# Designing a helical minibinder against ribosomal protein bL25

A tyrosine on a β-strand, followed by a short glycine-containing loop, marked this site on bL25, a protein of the large ribosomal subunit from Puniceicoccales. The starting design was a 74-residue minibinder that laid helices 1 and 3 against the site. All structures and outcomes here were computed, and none was checked by experiment.

Target sequence: MSEHILSVSTREGQGRGFARRLRAQGSIPAVIYGKSGSNKLAVTEKDFLLLMREIGGSATIVTLENDKGGKTTTLIQAVQRNPRTDRFEHIDFLEVSANQTITAHIPVHTHGEAKGVKTGGGSLEISLHEVEVSCLPKDLPEQIDLDVSGLDIGNTIHVAGLPEIKGVTYQGDPETVVVICNAPMAEEATDSAEGEETAEGEKPGEEA

Starting binder: PEWRREYERMLRELLEHAREFFEDYDEERAFRYYRRFYRRLVRRARTEDEFWEAFQELLRLFIEYRREILRRQQ

Backbone model:
């Protein structure tokens, strides 16, 4: 397991005006939350961009190195982006310890091409892009890899069908749909025996 | 235990940082709104680990609140 390290600095300033100035200077305002309270940090946009490219996601254990020499093991809890510019607005870090269970949202990545898509003309719909897991920091997966190659039209994969990972417990309702292979749009609807109930534009969460 | 007495301070710190996202953030209104959720979560906690889990849940809910408000302002 490679260690991800990010340089941070403690900031004295706070508030909207300070945060806008900080972003204009090429840094991102951040906060670390720990058992004894919270601290305001700043991270250069360049350093964070490089980190995000390395880890490919947000729910990752990262060691923060303060410019005064301190190290803190954290989970990236949230990354806020500006929806207009896609630039980083704010980062939340959660202090973690090796012996404490954490809860994190882990991205689901599908691989393979569903049979229903490849041969049946259907489409794969990802209903749940992230799943909530509980685990020790050392066991935290960076992503959940879900093989969809065996999925045919009308089939679904629920949270209960996600791969088992040692030390990781999936949270939430095991009946929640993660992916579904939908039938083709109307141009294939002449096989109406299967499509009689598929009318309209409503996506059927209730049929899972 | 001592962590029960710290919960309102931790909630206020969490809400204070929201000012970096919003122009017209009413921190006191947000505090009163989220205080009930945080109290319920902390009351169920019997150990420091359960308290920490409750805080993580509140942090997640608070982050979602920030995202929703940010969406409405844009």

Substitutions always refer to the binder. Each mutant was made from the running best and compared with it.

## 1. F37->R + W52->F

This mutant gave a predicted gain and became the running best. On helix 3, W52 had rested on target G34, K35, L94 and Q100. The smaller F52 left G34 and K35 and reached I102, plausibly a better fit for a nonpolar ring. Position 37, on helix 2, had no lasting target contact with either side chain. The credit could not be divided between the substitutions.

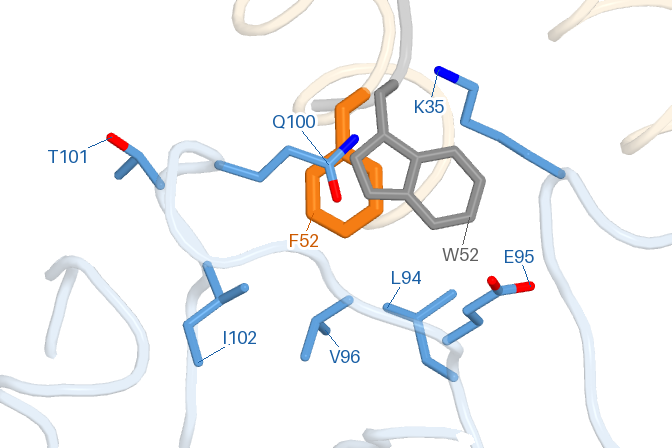
W52->F near target L94, Q100 and I102, with the old side chain gray, the new one orange and target residues blue. In every panel, a dashed line is a polar contact in that particular model; a bond that most other predictions lack is treated as absent in the text.

## 2. L14->S + R60->P

The pair brought a large predicted loss, with no reliable placement on the target. L14, on helix 1, had lain against target Y33, and R60 had formed a salt bridge with target E132. Serine offers little nonpolar surface, while proline removes the charge and probably disturbs helix 3. Either could have been responsible.

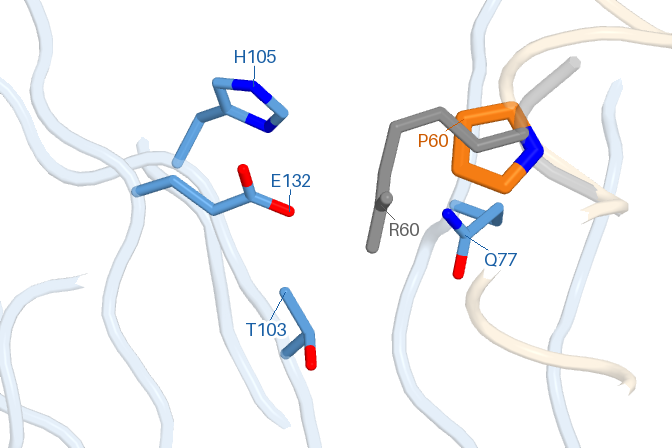
R60->P with target Q77, T103 and E132.

## 3. F52->Y

A predicted loss followed. Tyrosine hydrogen-bonded to the backbone of target E95 and returned to G34 and K35, but gave up I102. Binder Y7 also lost its bond to target Q100. The added hydroxyl seemed to draw the ring away from a better nonpolar seat, at a cost its hydrogen bond did not repay.

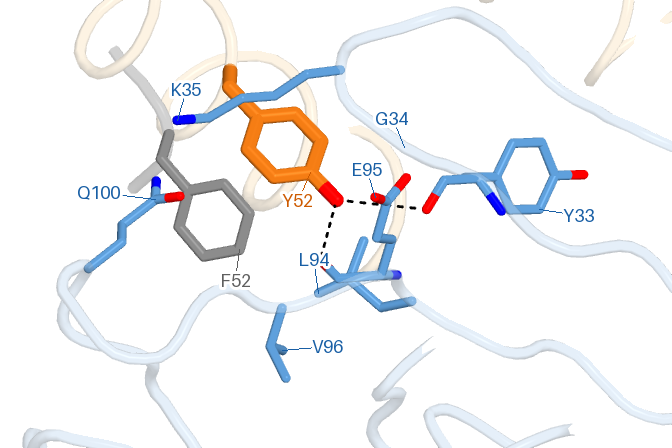
F52->Y among target G34, K35, L94 and E95.

## 4. H17->N + F52->V

The predicted loss was large, and no dependable pose emerged. H17, on helix 1, had covered target V31 and K40, while F52 had met L94, Q100 and I102. Both substitutions replaced a ring with a smaller side chain, which may have left too little surface to seat the helices.

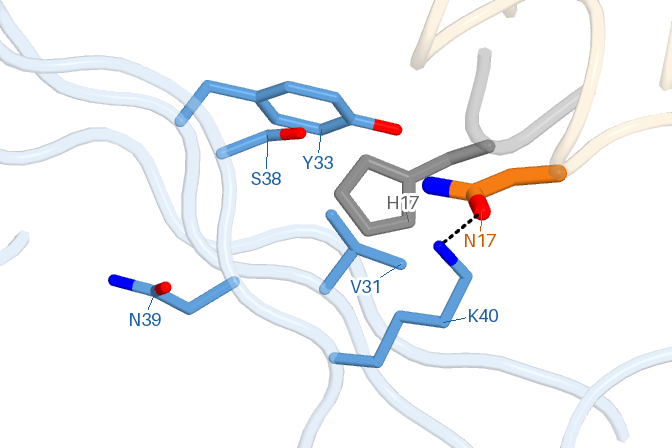
H17->N beside target V31, Y33, S38 and K40.

## 5. Y7->W + D49->Q

Together these produced a predicted gain and a new running best. W7, on helix 1, only grazed target Q100, to which Y7 had hydrogen-bonded. On helix 3, Q49 kept the aspartate's packing and backbone hydrogen bond at target T101 but lost the side-chain bond. Elsewhere, binder R9 bonded to the backbone of target K35, and binder H17 regained target Y33. The benefit may have come from this resettling of helix 1, though neither substitution was tested alone.

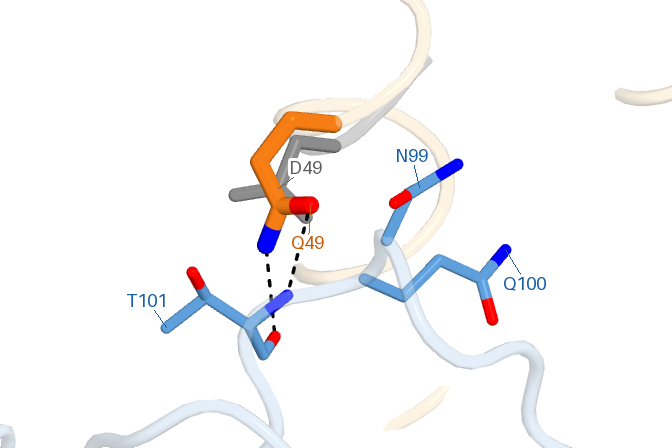
D49->Q next to target N99, Q100 and T101.

## 6. L59->F + E68->N

This combination caused a large predicted loss. L59, on helix 3, had fitted among target Y33, Q77 and L94. Phenylalanine kept those neighbours and added D92, but the binder shifted, and its R9 and M10 lost their contacts with target K35. Position 68 stayed off the interface. Crowding by the ring was a plausible but unproven cause.

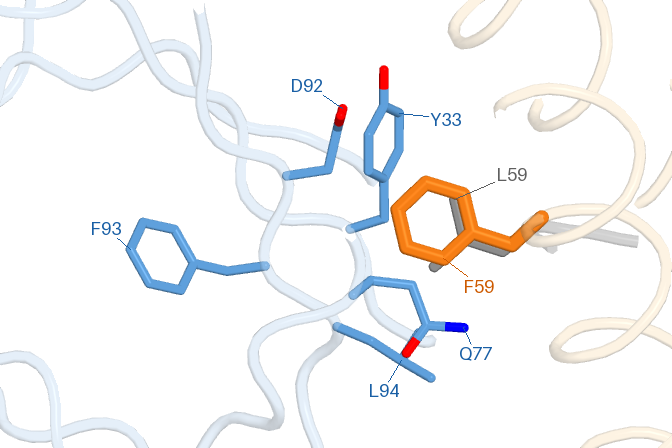
L59->F among target Y33, Q77, D92 and L94.

## 7. F55->H + R60->N

The result was a large predicted loss. F55, on helix 3, had pressed against target Y33 and L94, whereas histidine merely brushed Y33 and G34. Binder L59 also came away from target L94. R60 had no stable contact in the running best, and N60 added a hydrogen bond to target Q77. That bond apparently could not offset the thinner hydrophobic packing.

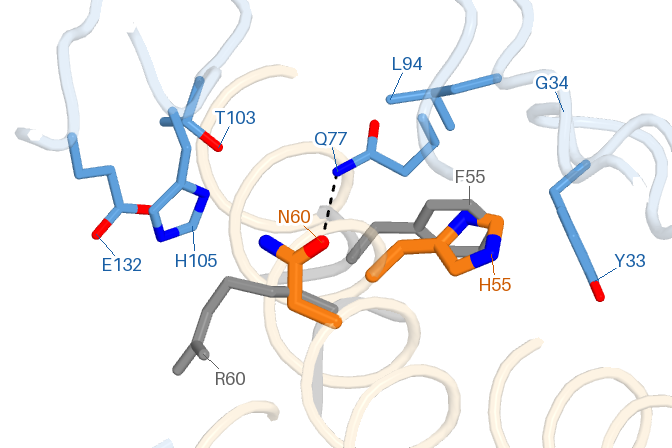
F55->H + R60->N with target Y33, G34, Q77 and L94.

## 8. Q49->M

On its own, this substitution led to a large predicted loss. Methionine still lay against target T101, but could not reproduce glutamine's hydrogen bond to its backbone. The pose moved, and binder L59 lost target L94. Since the side chains are similar in size, the polar end of residue 49 probably helped hold helix 3 in place.

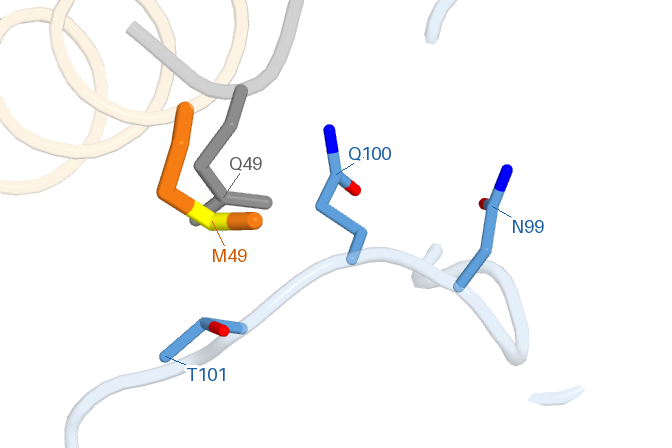
Q49->M beside target Q100 and T101.

## 9. E6->Q + R72->Y

A large predicted loss resulted. Residue 6, on helix 1, only skimmed target K35 before and after, and residue 72, late in helix 3, made no lasting contact. Binder R9 lost its bond to the backbone of target K35. Removing a negative charge near that lysine may have mattered, but the contacts did not explain so large an effect.

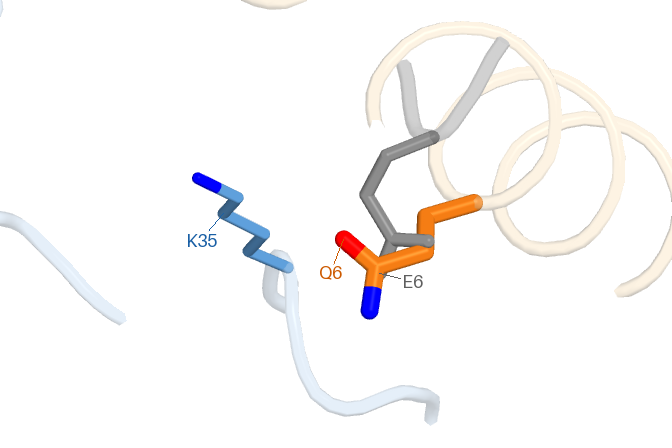
E6->Q near target K35.

## 10. E13->P + I63->M

This mutant also suffered a large predicted loss. E13 had only grazed target G37, while P13 leaned on S38. On helix 3, M63 kept isoleucine's contacts with target A78 and D92 and added Q77, but binder Q56 lost its hold on target Q77 and T103. Proline may have distorted helix 1, or methionine may have displaced Q56.

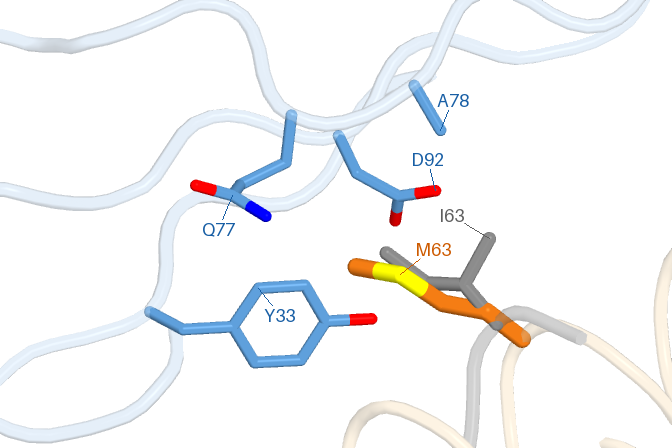
I63->M with target Q77, A78 and D92.

## 11. R67->E

Reversing this charge on helix 3 yielded a predicted gain, and the mutant became the running best. Arginine had scarcely reached target A78. Glutamate settled against target Q80, and the neighbouring binder R66 gained a hydrogen bond to that same glutamine. Removing one of two adjacent positive charges may have helped R66 take up this position.

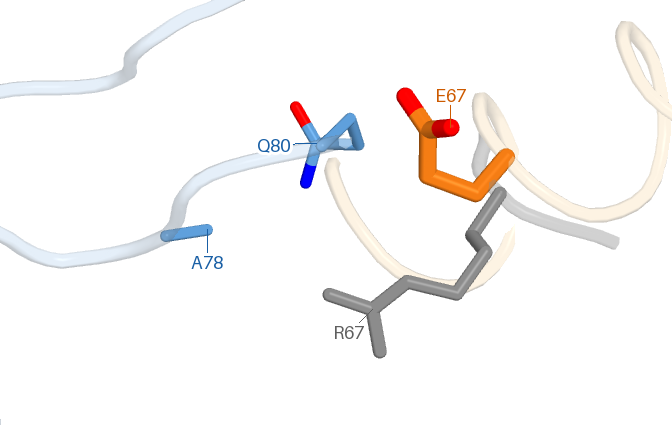
R67->E beside target A78 and Q80.

## 12. L11->F + R35->E

The outcome was a predicted loss. Neither position 11 on helix 1 nor position 35 on helix 2 held a target contact before or after. Binder H17 gained a hydrogen bond to target Y33, but binder R66 and E67 both let go of target Q80. The effect was presumably indirect, passing through the binder's own fold.

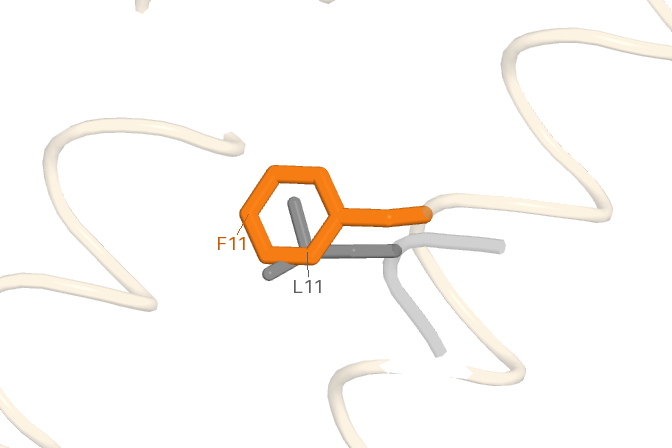
L11->F, with no target residue close enough to draw.

## 13. L15->R + I69->V

Here the predicted loss was large. Both positions, on helices 1 and 3, stayed clear of the target, yet the pose shifted. Binder M10 left target K35, and binder R66 lost its bond to target Q80. Replacing leucine with a charged residue and shortening isoleucine could each have loosened the packing between helices.

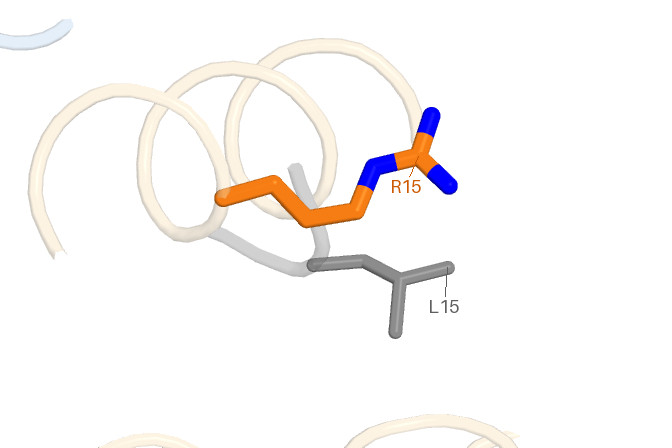
L15->R, with the old binder overlaid on the new pose and no target residue near enough to show.

## 14. L11->F

Alone, this substitution gave a large predicted loss. F11 again made no lasting target contact, and binder R66 again lost its bond to target Q80, although binder H17 picked up target V31. The bulkier ring may have altered how the helices packed. The milder loss in mutant 12 suggested that R35->E had partly compensated, for reasons the contacts did not reveal.

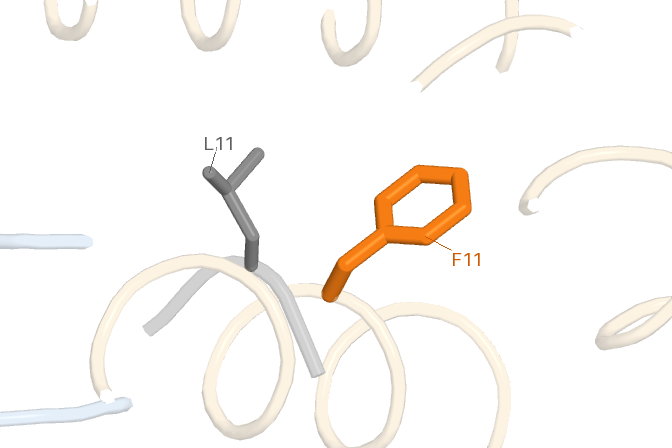
L11->F, with the old binder superimposed on the new pose and no target residue within drawing range.

## 15. Q49->Y + L59->F

These substitutions produced a large predicted loss and left the binder's placement uncertain. They removed the glutamine that had bonded to the backbone of target T101 and enlarged the leucine lying among target Y33, Q77 and L94. The result was consistent with mutants 6 and 8, but did not separate the two effects.

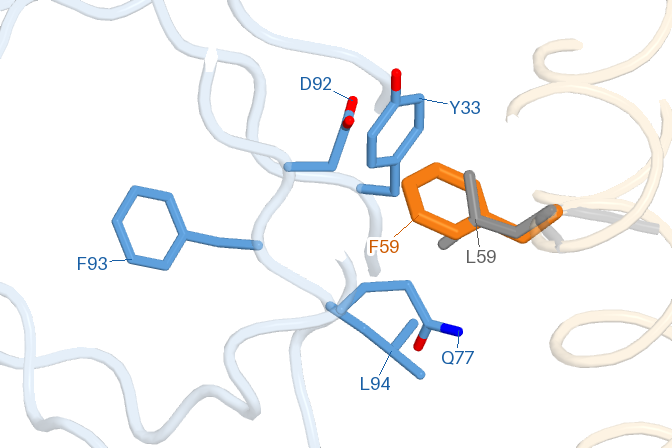
L59->F overlaid on the earlier design's pose, with target Y33, Q77 and L94.

## 16. P1->S

Changing the first residue brought a large predicted loss. Neither proline nor serine held a target contact there, but the binder moved. Its W3 met target K35, and its E13 hydrogen-bonded to target S38 while its H17 left that serine. The contacts offered no clear explanation for the loss.

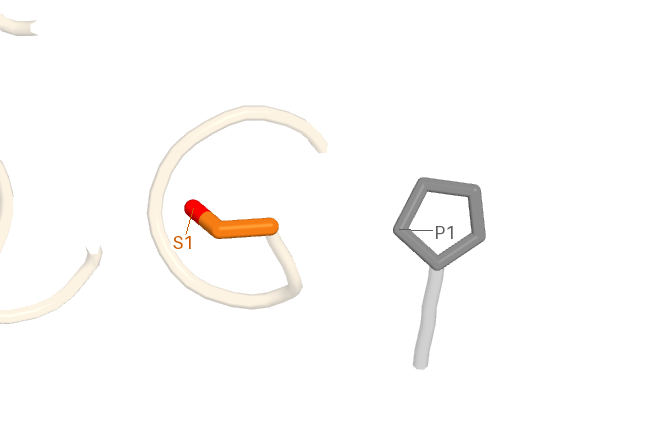
P1->S, with the old binder laid over the new pose and no target residue close enough to appear.

## 17. E13->Q + I63->Q

The mutant showed a large predicted loss and a shifted pose. Q13 hydrogen-bonded to target S38, which E13 had only brushed. Q63 kept target A78 but lost isoleucine's contact with D92, and binder R66 lost its bond to target Q80. A flexible polar side chain may have supported this end of helix 3 less well than isoleucine.

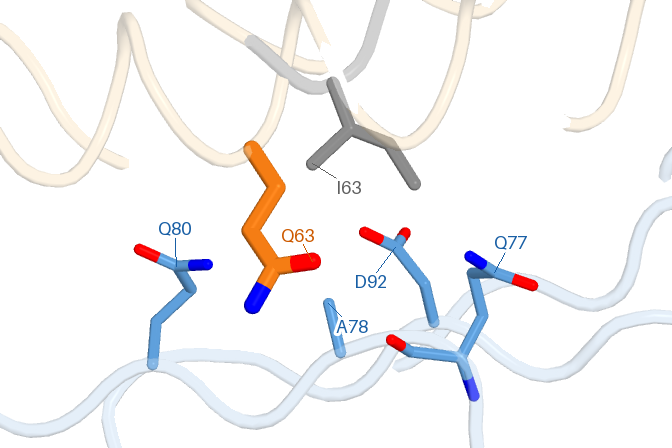
I63->Q with target A78, Q80 and D92.

## 18. Q49->L + Q56->E

A large predicted loss came with no trustworthy pose. Leucine could not replace the bond from Q49 to the backbone of target T101. Q56, on helix 3, had lain against target L94 and T103 and hydrogen-bonded to Q77 and the T103 backbone. Glutamate lacks glutamine's hydrogen-bond donor and adds a charge, so both substitutions probably weakened polar anchoring.

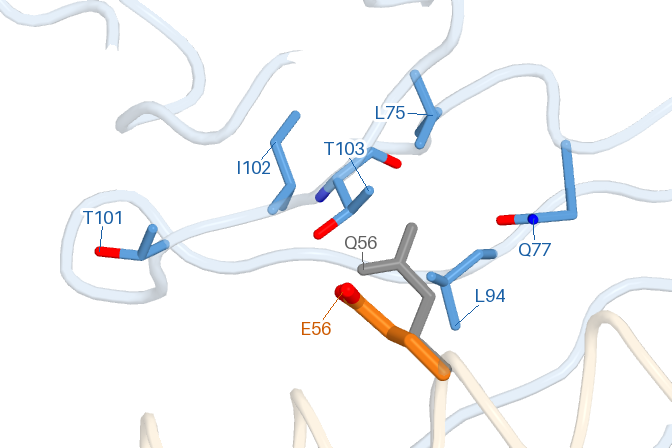
Q56->E overlaid on the earlier design's pose, with target Q77, L94 and T103.

## The best design and what the target wants

Mutant 11 was the best overall, carrying Y7->W + F37->R + D49->Q + W52->F + R67->E. It represented a large predicted gain over the start, with a confidently modelled interface.

Final binder: PEWRREWERMLRELLEHAREFFEDYDEERAFRYYRRRYRRLVRRARTEQEFFEAFQELLRLFIEYREEILRRQQ

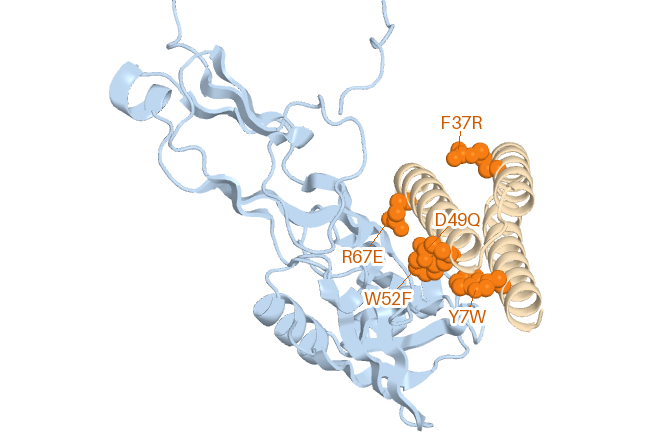
The final complex, with the target pale blue, the binder pale orange and side chains that differ from the start as orange spheres.

The predictions favored a hydrophobic centre over target Y33 and L94, supplied by binder L14, F55 and L59. They preferred phenylalanine to tyrosine at binder position 52, against target L94, V96, Q100 and I102. On helix 1, the best design also placed M10 against target G34 and K35, E6 against K35, and H17 against Y33 and S38.

Around that centre, they favored polar anchors along helix 3: binder Q49 for the target T101 backbone, and binder Q56 for target Q77 and T103. Further along, binder I63 covered target A78 and D92, binder R66 paired with target D92 and Q80, and binder E67 rested on Q80.

The predictions disfavored methionine at binder position 49, phenylalanine at 11 and serine at 1. Paired substitutions gave less certain warnings against helical prolines, extra bulk at 59, and smaller or more polar residues at 14 and 55. Extra hydrogen bonds were not enough on their own, since bonds to target S38 appeared repeatedly in mutants with predicted losses.